# Mutating a minibinder against 4a-hydroxytetrahydrobiopterin dehydratase

The starting design was a 68-residue, three-helix minibinder that lay with its first two helices against a 4a-hydroxytetrahydrobiopterin dehydratase from Alphaproteobacteria.

Target: MESGSSSVLPPGWSGDERRIAKIFTFASFPQAIAFMVEVAFFCEAANHHPDWTNTYRRVSVELTTHDAGRVTEKDLRLARHMDEVHGRLTGR

Starting design: MSERERFIERLAEVFKRAYEHYGLSEEELEEVMELFLRLRAKKNGLSEERVEELAREVVERLKKELSS

Predicted complex (target, then binder):
């Protein structure tokens, strides 16, 4: 009932139906910035953008759909993309 | 004007914005560019030789824009 997919939240994300969050950690500052640039291209294509902050080798992300006041499929697609990009940059 | 050149111009614009926002050194910007292009190369099946060629072109474009 609460989720039609594998879990209520994407793996590794925290939060609830209003907002989900994750902190991505990288081996270097350039890695963190490359992550944000790659994700930015996805965001423009999807016309959907995260609330995020970069601090050195970390990118702190919060996702929600402002119009809906909750997490929607737009947020979930973006979360999956971020997880994919992070895995590719960190060698997985 | 080719599709390749349009892509390079768009990349240069995006990376210039990142440079200005995050206060990257030129060396950090070059490293970010190389990491990004390697992500795209693996995703799109580009050879390493082609990736290096693209990286040089975008870096040159960025250095011109950053110098002005």

Residues below belong to the binder unless marked as the target's. On helix 1, Leu11, Val14 and Phe15 covered target Val37 and Phe41, while Tyr22 and the loop residue Leu24 met target Phe29. Helix 2 laid Val32, Leu35, Phe36 and Leu39 along the target helix running from Pro30 through Phe41. Salt bridges joined Arg10 to target Glu44 and Arg40 to target Glu38.

All structures and binding outcomes here were computed, not measured. Each trial was built on and compared with the baseline, the best design up to that point.

## Trial 1: L35K+F36Y+L39Y

With L35K+F36Y+L39Y, the binder was predicted to bind far more loosely, and no reliable pose emerged. The mutations put a charge beside target Pro30 and Ala34, a hydroxyl near target Val37 and Phe41, and a ring by target Leu89. Burying polar groups may have been costly, but the effects could not be separated.

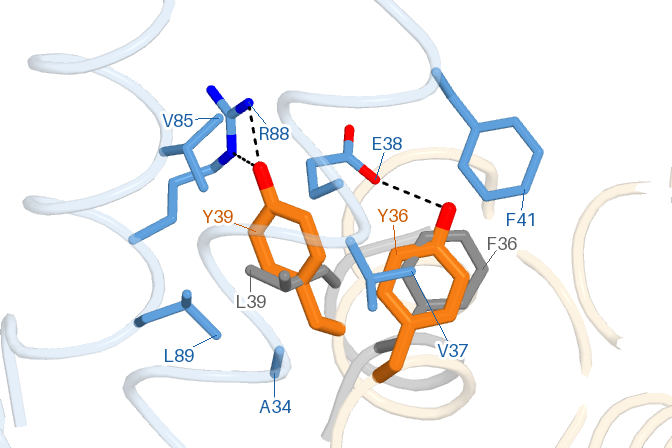
F36Y and L39Y near target Val37, Glu38, Phe41 and Leu89, with old side chains gray, new ones orange and target residues blue. The close-ups each come from a single predicted structure, whose polar contacts are dashed; the text follows the consensus of the predictions, so the two can differ.

## Trial 2: F15W+L24I+E28K

Under F15W+L24I+E28K, the modelled interaction was strongly disfavoured. Phe15 had rested on target Val37 and Leu24 on target Phe29, while Glu28 grazed target Phe29 and Pro30. The variant could not be placed with confidence, leaving added bulk, altered branching and reversed charge all as possible causes.

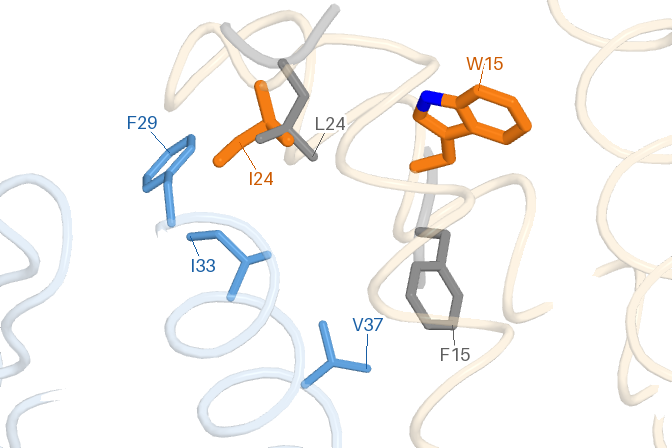
L24I and F15W, laid onto the earlier pose, near target Phe29, Ile33 and Val37.

## Trial 3: L35I

The L35I variant was predicted to bind more strongly and became the baseline. Ile35 touched target Pro30, Gln31 and Ala34 just as leucine had, so the contacts did not explain the gain, and Lys43 even came near the like-charged target Arg88. A β-branched side chain may simply have fitted this patch better.

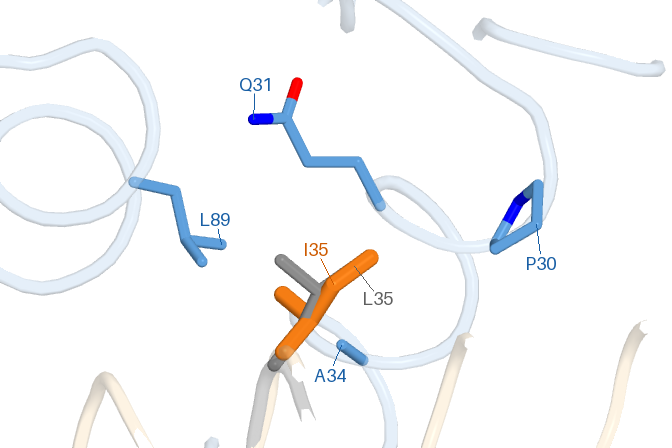
L35I beside target Pro30, Gln31 and Ala34.

## Trial 4: L39Y

L39Y raised the binder's predicted potency and was carried forward. Tyr39 kept leucine's contacts with target Glu38, Arg88 and Leu89 and also reached target Val85, while Lys43 no longer sat close to target Arg88. A long aromatic side chain with a polar tip plausibly suited this mix of hydrophobic and charged residues.

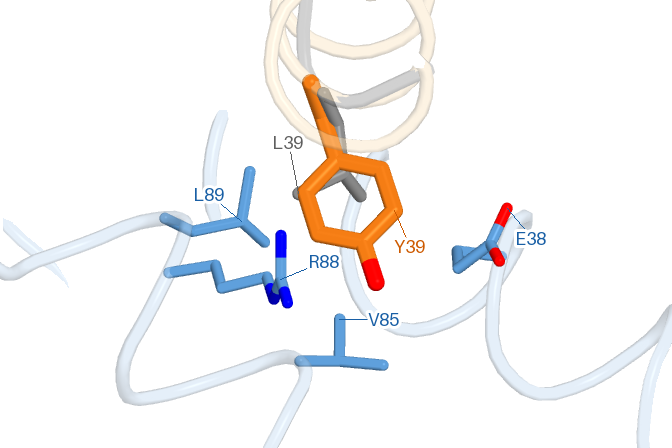
L39Y among target Glu38, Val85, Arg88 and Leu89.

## Trial 5: V32A

For V32A, the computed verdict was a roughly equivalent binder, and the baseline stood. Ala32 still met target Pro30 and Ile33 but lost target Ala34. Elsewhere, Tyr22 gained target Met36, Leu24 gained target Ile33, and Arg40 lost its packing against target Glu38. These shifts may have cancelled out.

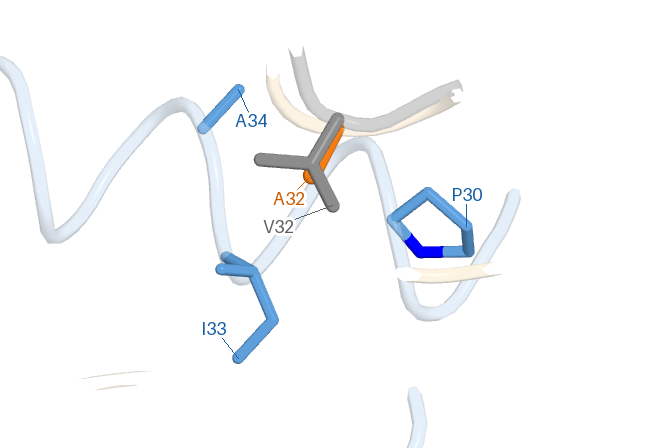
V32A facing target Pro30, Ile33 and Ala34.

## Trial 6: R17T+I35L+Y39G+E65M

With R17T+I35L+Y39G+E65M, predicted binding was much looser, with no dependable pose. Arg17 and Glu65 had made no lasting target contact, so the helix 2 mutations were likelier causes. I35L undid an earlier gain, and Y39G replaced the ring lying against target Val85, Arg88 and Leu89 with a residue that tends to destabilise helices.

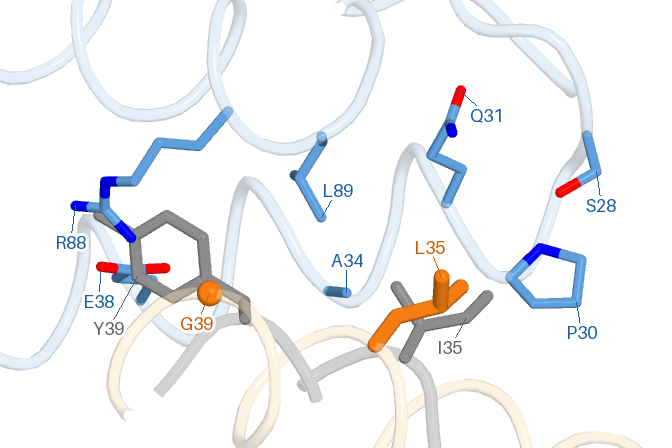
I35L and Y39G near target Pro30, Ala34, Glu38, Arg88 and Leu89.

## Trial 7: S25T+E34D+L46W

Under S25T+E34D+L46W, the predicted interaction was favoured, and all three mutations entered the baseline. Neither the loop positions 25 and 46 nor position 34 on helix 2 touched the target consistently, before or after. Tyr22 traded target Phe29 for target Met36, and Glu28 settled against target Phe29. The benefit was presumably indirect and could not be assigned to one mutation.

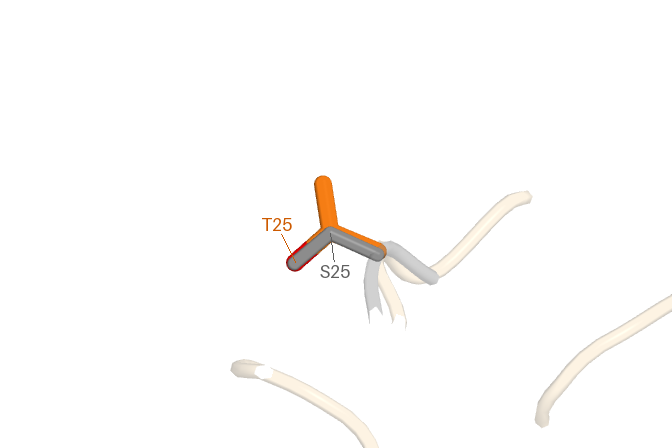
S25T, with no target residue near enough to draw.

## Trial 8: F15W

The F15W variant was predicted to bind far less strongly. In the baseline, Phe15 only brushed target Val37. Trp15 made fuller contact with it, but Val14 lost target Phe41, and Tyr22 shifted from target Met36 back to target Phe29. The larger ring may have kept helix 1 from seating properly.

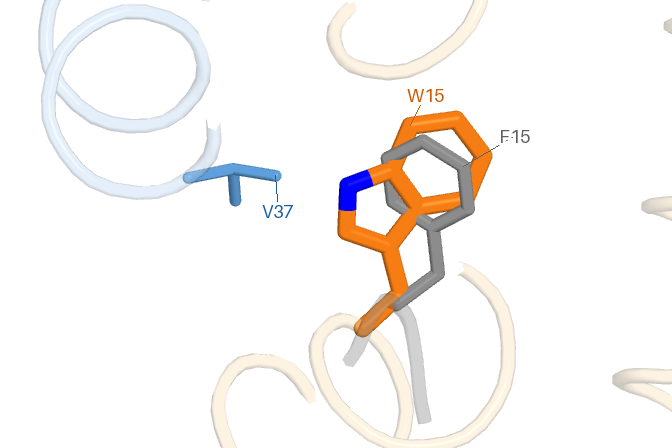
F15W beside target Val37.

## Trial 9: L11F+V14I+Y39W+K43S

L11F+V14I+Y39W+K43S sharply reduced predicted potency and left the pose uncertain. Leu11 and Val14, both against target Phe41, were enlarged, as was Tyr39 against target Val85 and Leu89. Lys43 had only skimmed target Glu38. Overcrowding was a plausible cause, though no mutation was isolated.

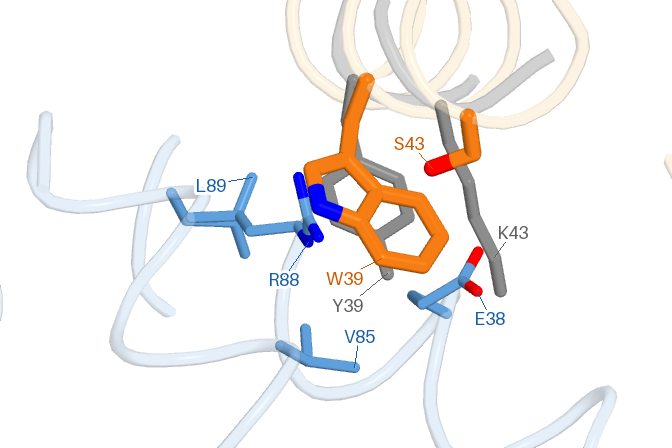
Y39W and K43S near target Glu38, Val85, Arg88 and Leu89.

## Trial 10: E31R

For E31R, the computed verdict was an impaired binder. Arg31 lay against target Pro30 as glutamate had, so the contacts offered no explanation. The charge reversal may have cost something within the binder, since acidic residues generally suit the early turns of a helix.

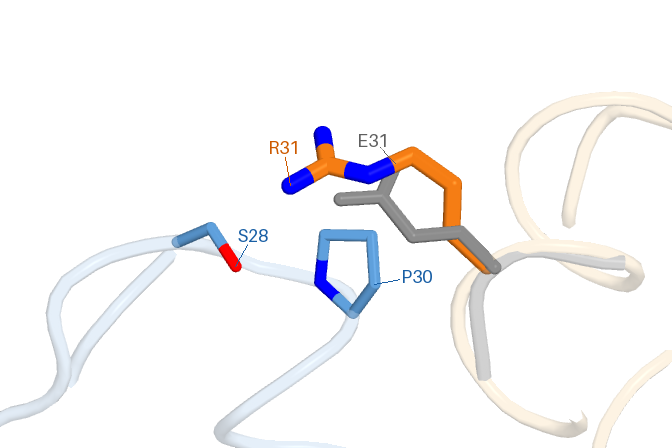
E31R next to target Ser28 and Pro30.

## Trial 11: Y22N+E28I+I35A+R40I

With Y22N+E28I+I35A+R40I, the design was predicted to bind far more loosely and had no convincing placement. Tyr22 had met target Ile33, Met36 and Asn54, Glu28 and Ile35 had both touched target Pro30, and Arg40 had paired with target Glu38. Shrinking packed side chains while removing a salt bridge probably took away too much of the interface.

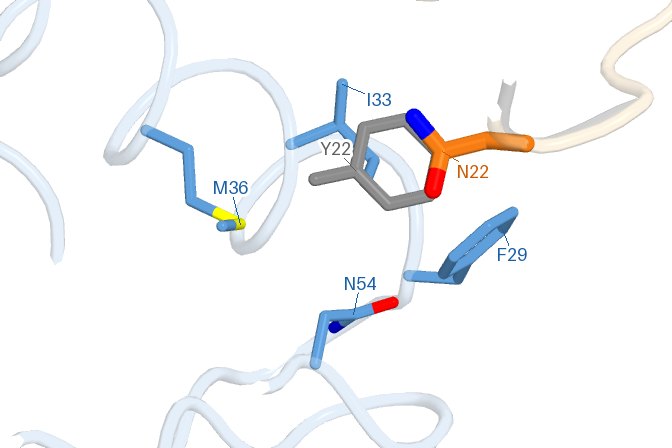
Y22N, overlaid on the earlier pose, near target Phe29, Ile33, Met36 and Asn54.

## Trial 12: K43L

Under K43L, the modelled interaction was essentially unaffected, and the mutation was not kept. Lysine had made glancing contact with target Glu38, and leucine did no more with target Arg88. Position 43 appeared to contribute little in this baseline.

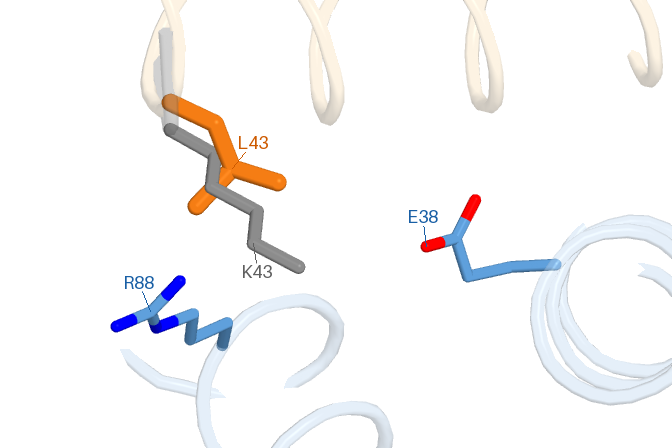
K43L near target Glu38 and Arg88.

## Trial 13: E31K

The E31K variant was predicted to bind less strongly. Contact with target Pro30 persisted and again did not account for the loss. Since lysine and arginine both fared worse than glutamate, positive charge seemed unwelcome here.

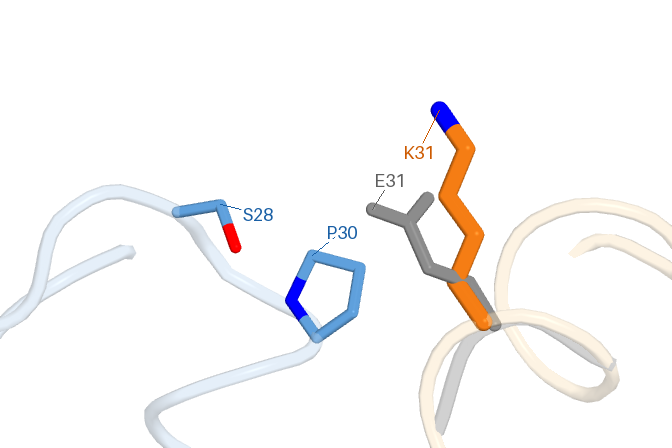
E31K beside target Ser28 and Pro30.

## Trial 14: R40S

R40S rendered the binder far less potent in the prediction. Arg40 had lain against target Glu38 and formed a salt bridge with it, whereas the short serine made no stable target contact. Farther off, Glu28 lost target Phe29 and Tyr22 gained it. The result suggested that arginine's reach and charge helped anchor helix 2.

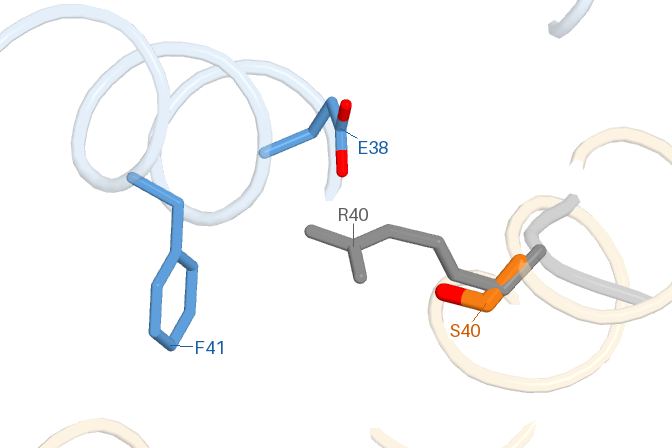
R40S near target Glu38 and Phe41.

## Trial 15: V14L+E30R+V32A+K64E

For V14L+E30R+V32A+K64E, the computed verdict was an improved binder, which became the baseline. Leu14 kept target Val37 and Phe41 and extended to target Ala40. On the same helix, Phe7 gained target Phe41, and Phe15 gained target Ile33 and Val37. Ala32 again gave up target Ala34, and positions 30 and 64 stayed off the interface. Because V32A alone had been neutral, V14L was a plausible contributor, but it was never tested separately.

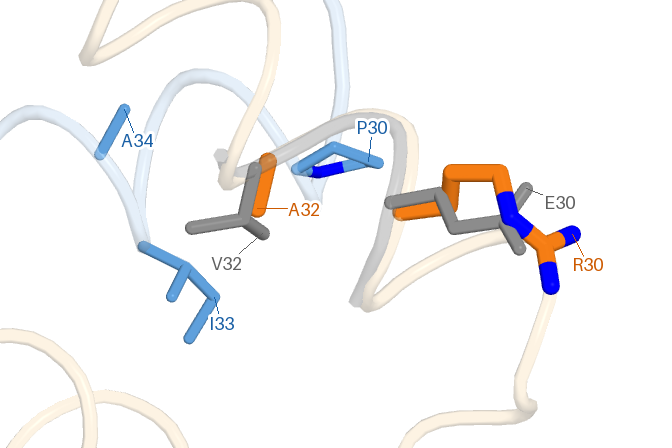
V32A and E30R, with target Pro30, Ile33 and Ala34.

## Trial 16: F36K

With F36K, predicted binding was far looser, and no trustworthy pose remained. Phe36 had sat at the centre of the interface against target Val37, Glu38 and Phe41. Although target Glu38 offered an opposite charge, lysine probably could not make up for the lost ring or the cost of burying its amine.

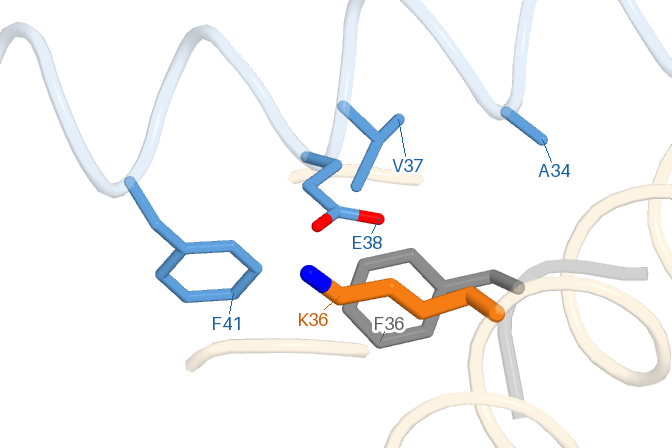
F36K among target Ala34, Val37, Glu38 and Phe41.

## Trial 17: R10A+Y22F+E28R+F36K

Under R10A+Y22F+E28R+F36K, the predicted interaction was heavily disfavoured and the pose unresolved. The mutations removed the salt bridge to target Glu44, deleted the hydroxyl of a ring that met target Asn54, and reversed a charge by target Phe29 and Pro30. F36K alone had already caused a large loss, so little could be concluded about the others.

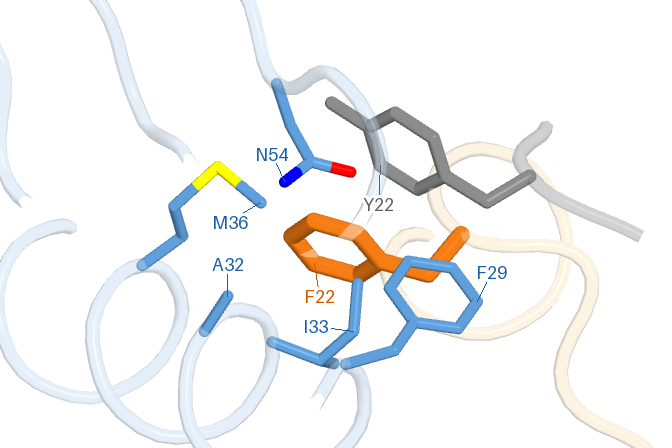
Y22F, superposed on the earlier pose, near target Phe29, Ile33, Met36 and Asn54.

## Trial 18: E3A+L11A+Y22A+R50K

The E3A+L11A+Y22A+R50K variant was predicted to bind more strongly and was kept. Ala11 only grazed target Phe41, where leucine had packed, and Ala22 retained target Phe29 but lost target Ile33, Met36 and Asn54. Positions 3 and 50 stayed clear of the target, and Arg40 kept its salt bridge to target Glu38 without the accompanying packing. These losses did not explain the gain, although small, helix-favouring alanines may have eased the fit.

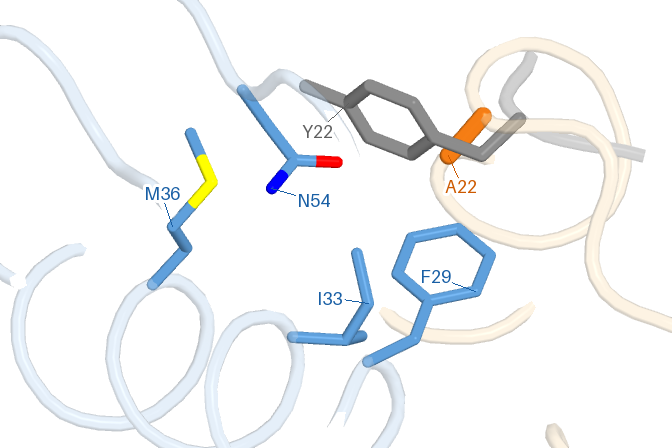
Y22A near target Phe29, Ile33, Met36 and Asn54.

## The resulting design

The best design came from trial 18 and carried E3A+L11A+V14L+Y22A+S25T+E30R+V32A+E34D+L35I+L39Y+L46W+R50K+K64E. It was predicted to bind far better than the start, with a confidently modelled interface.

Final design: MSARERFIERAAELFKRAYEHAGLTEEELREAMDIFLRYRAKKNGWSEEKVEELAREVVERLKEELSS

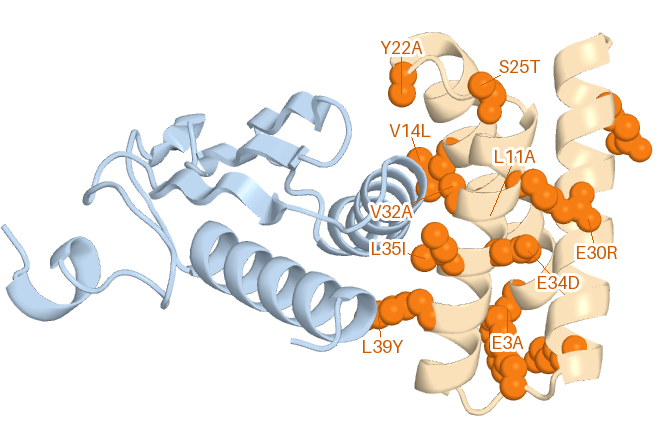
The final complex, with the target pale blue, the binder pale orange and side chains that differ from the start as orange spheres.

## What the target wanted from a binder

The predictions favoured a hydrophobic face fitted to target Pro30, Ile33, Ala34, Val37 and Phe41. Single mutations supported an aromatic Phe36 at the centre, a β-branched Ile35 by target Pro30 and Ala34, and Tyr39 reaching target Val85, Arg88 and Leu89. Phe7, Leu14 and Phe15 covered the patch around target Val37 and Phe41, and Leu24 lay on target Phe29 and Ile33. Alanine sufficed at positions 11, 22 and 32.

At the edges, the favoured designs set positive side chains against the target's acids. Arg40 opposite target Glu38 had the clearest support. Arg10 paired with target Glu44 but was never mutated alone, and Lys43, which finally also bridged to target Glu38, had earlier been replaceable.

The predictions argued against lysine at position 36, serine at 40, positive charge at 31 and tryptophan at 15. Fit appeared to matter more than side-chain size or added contact.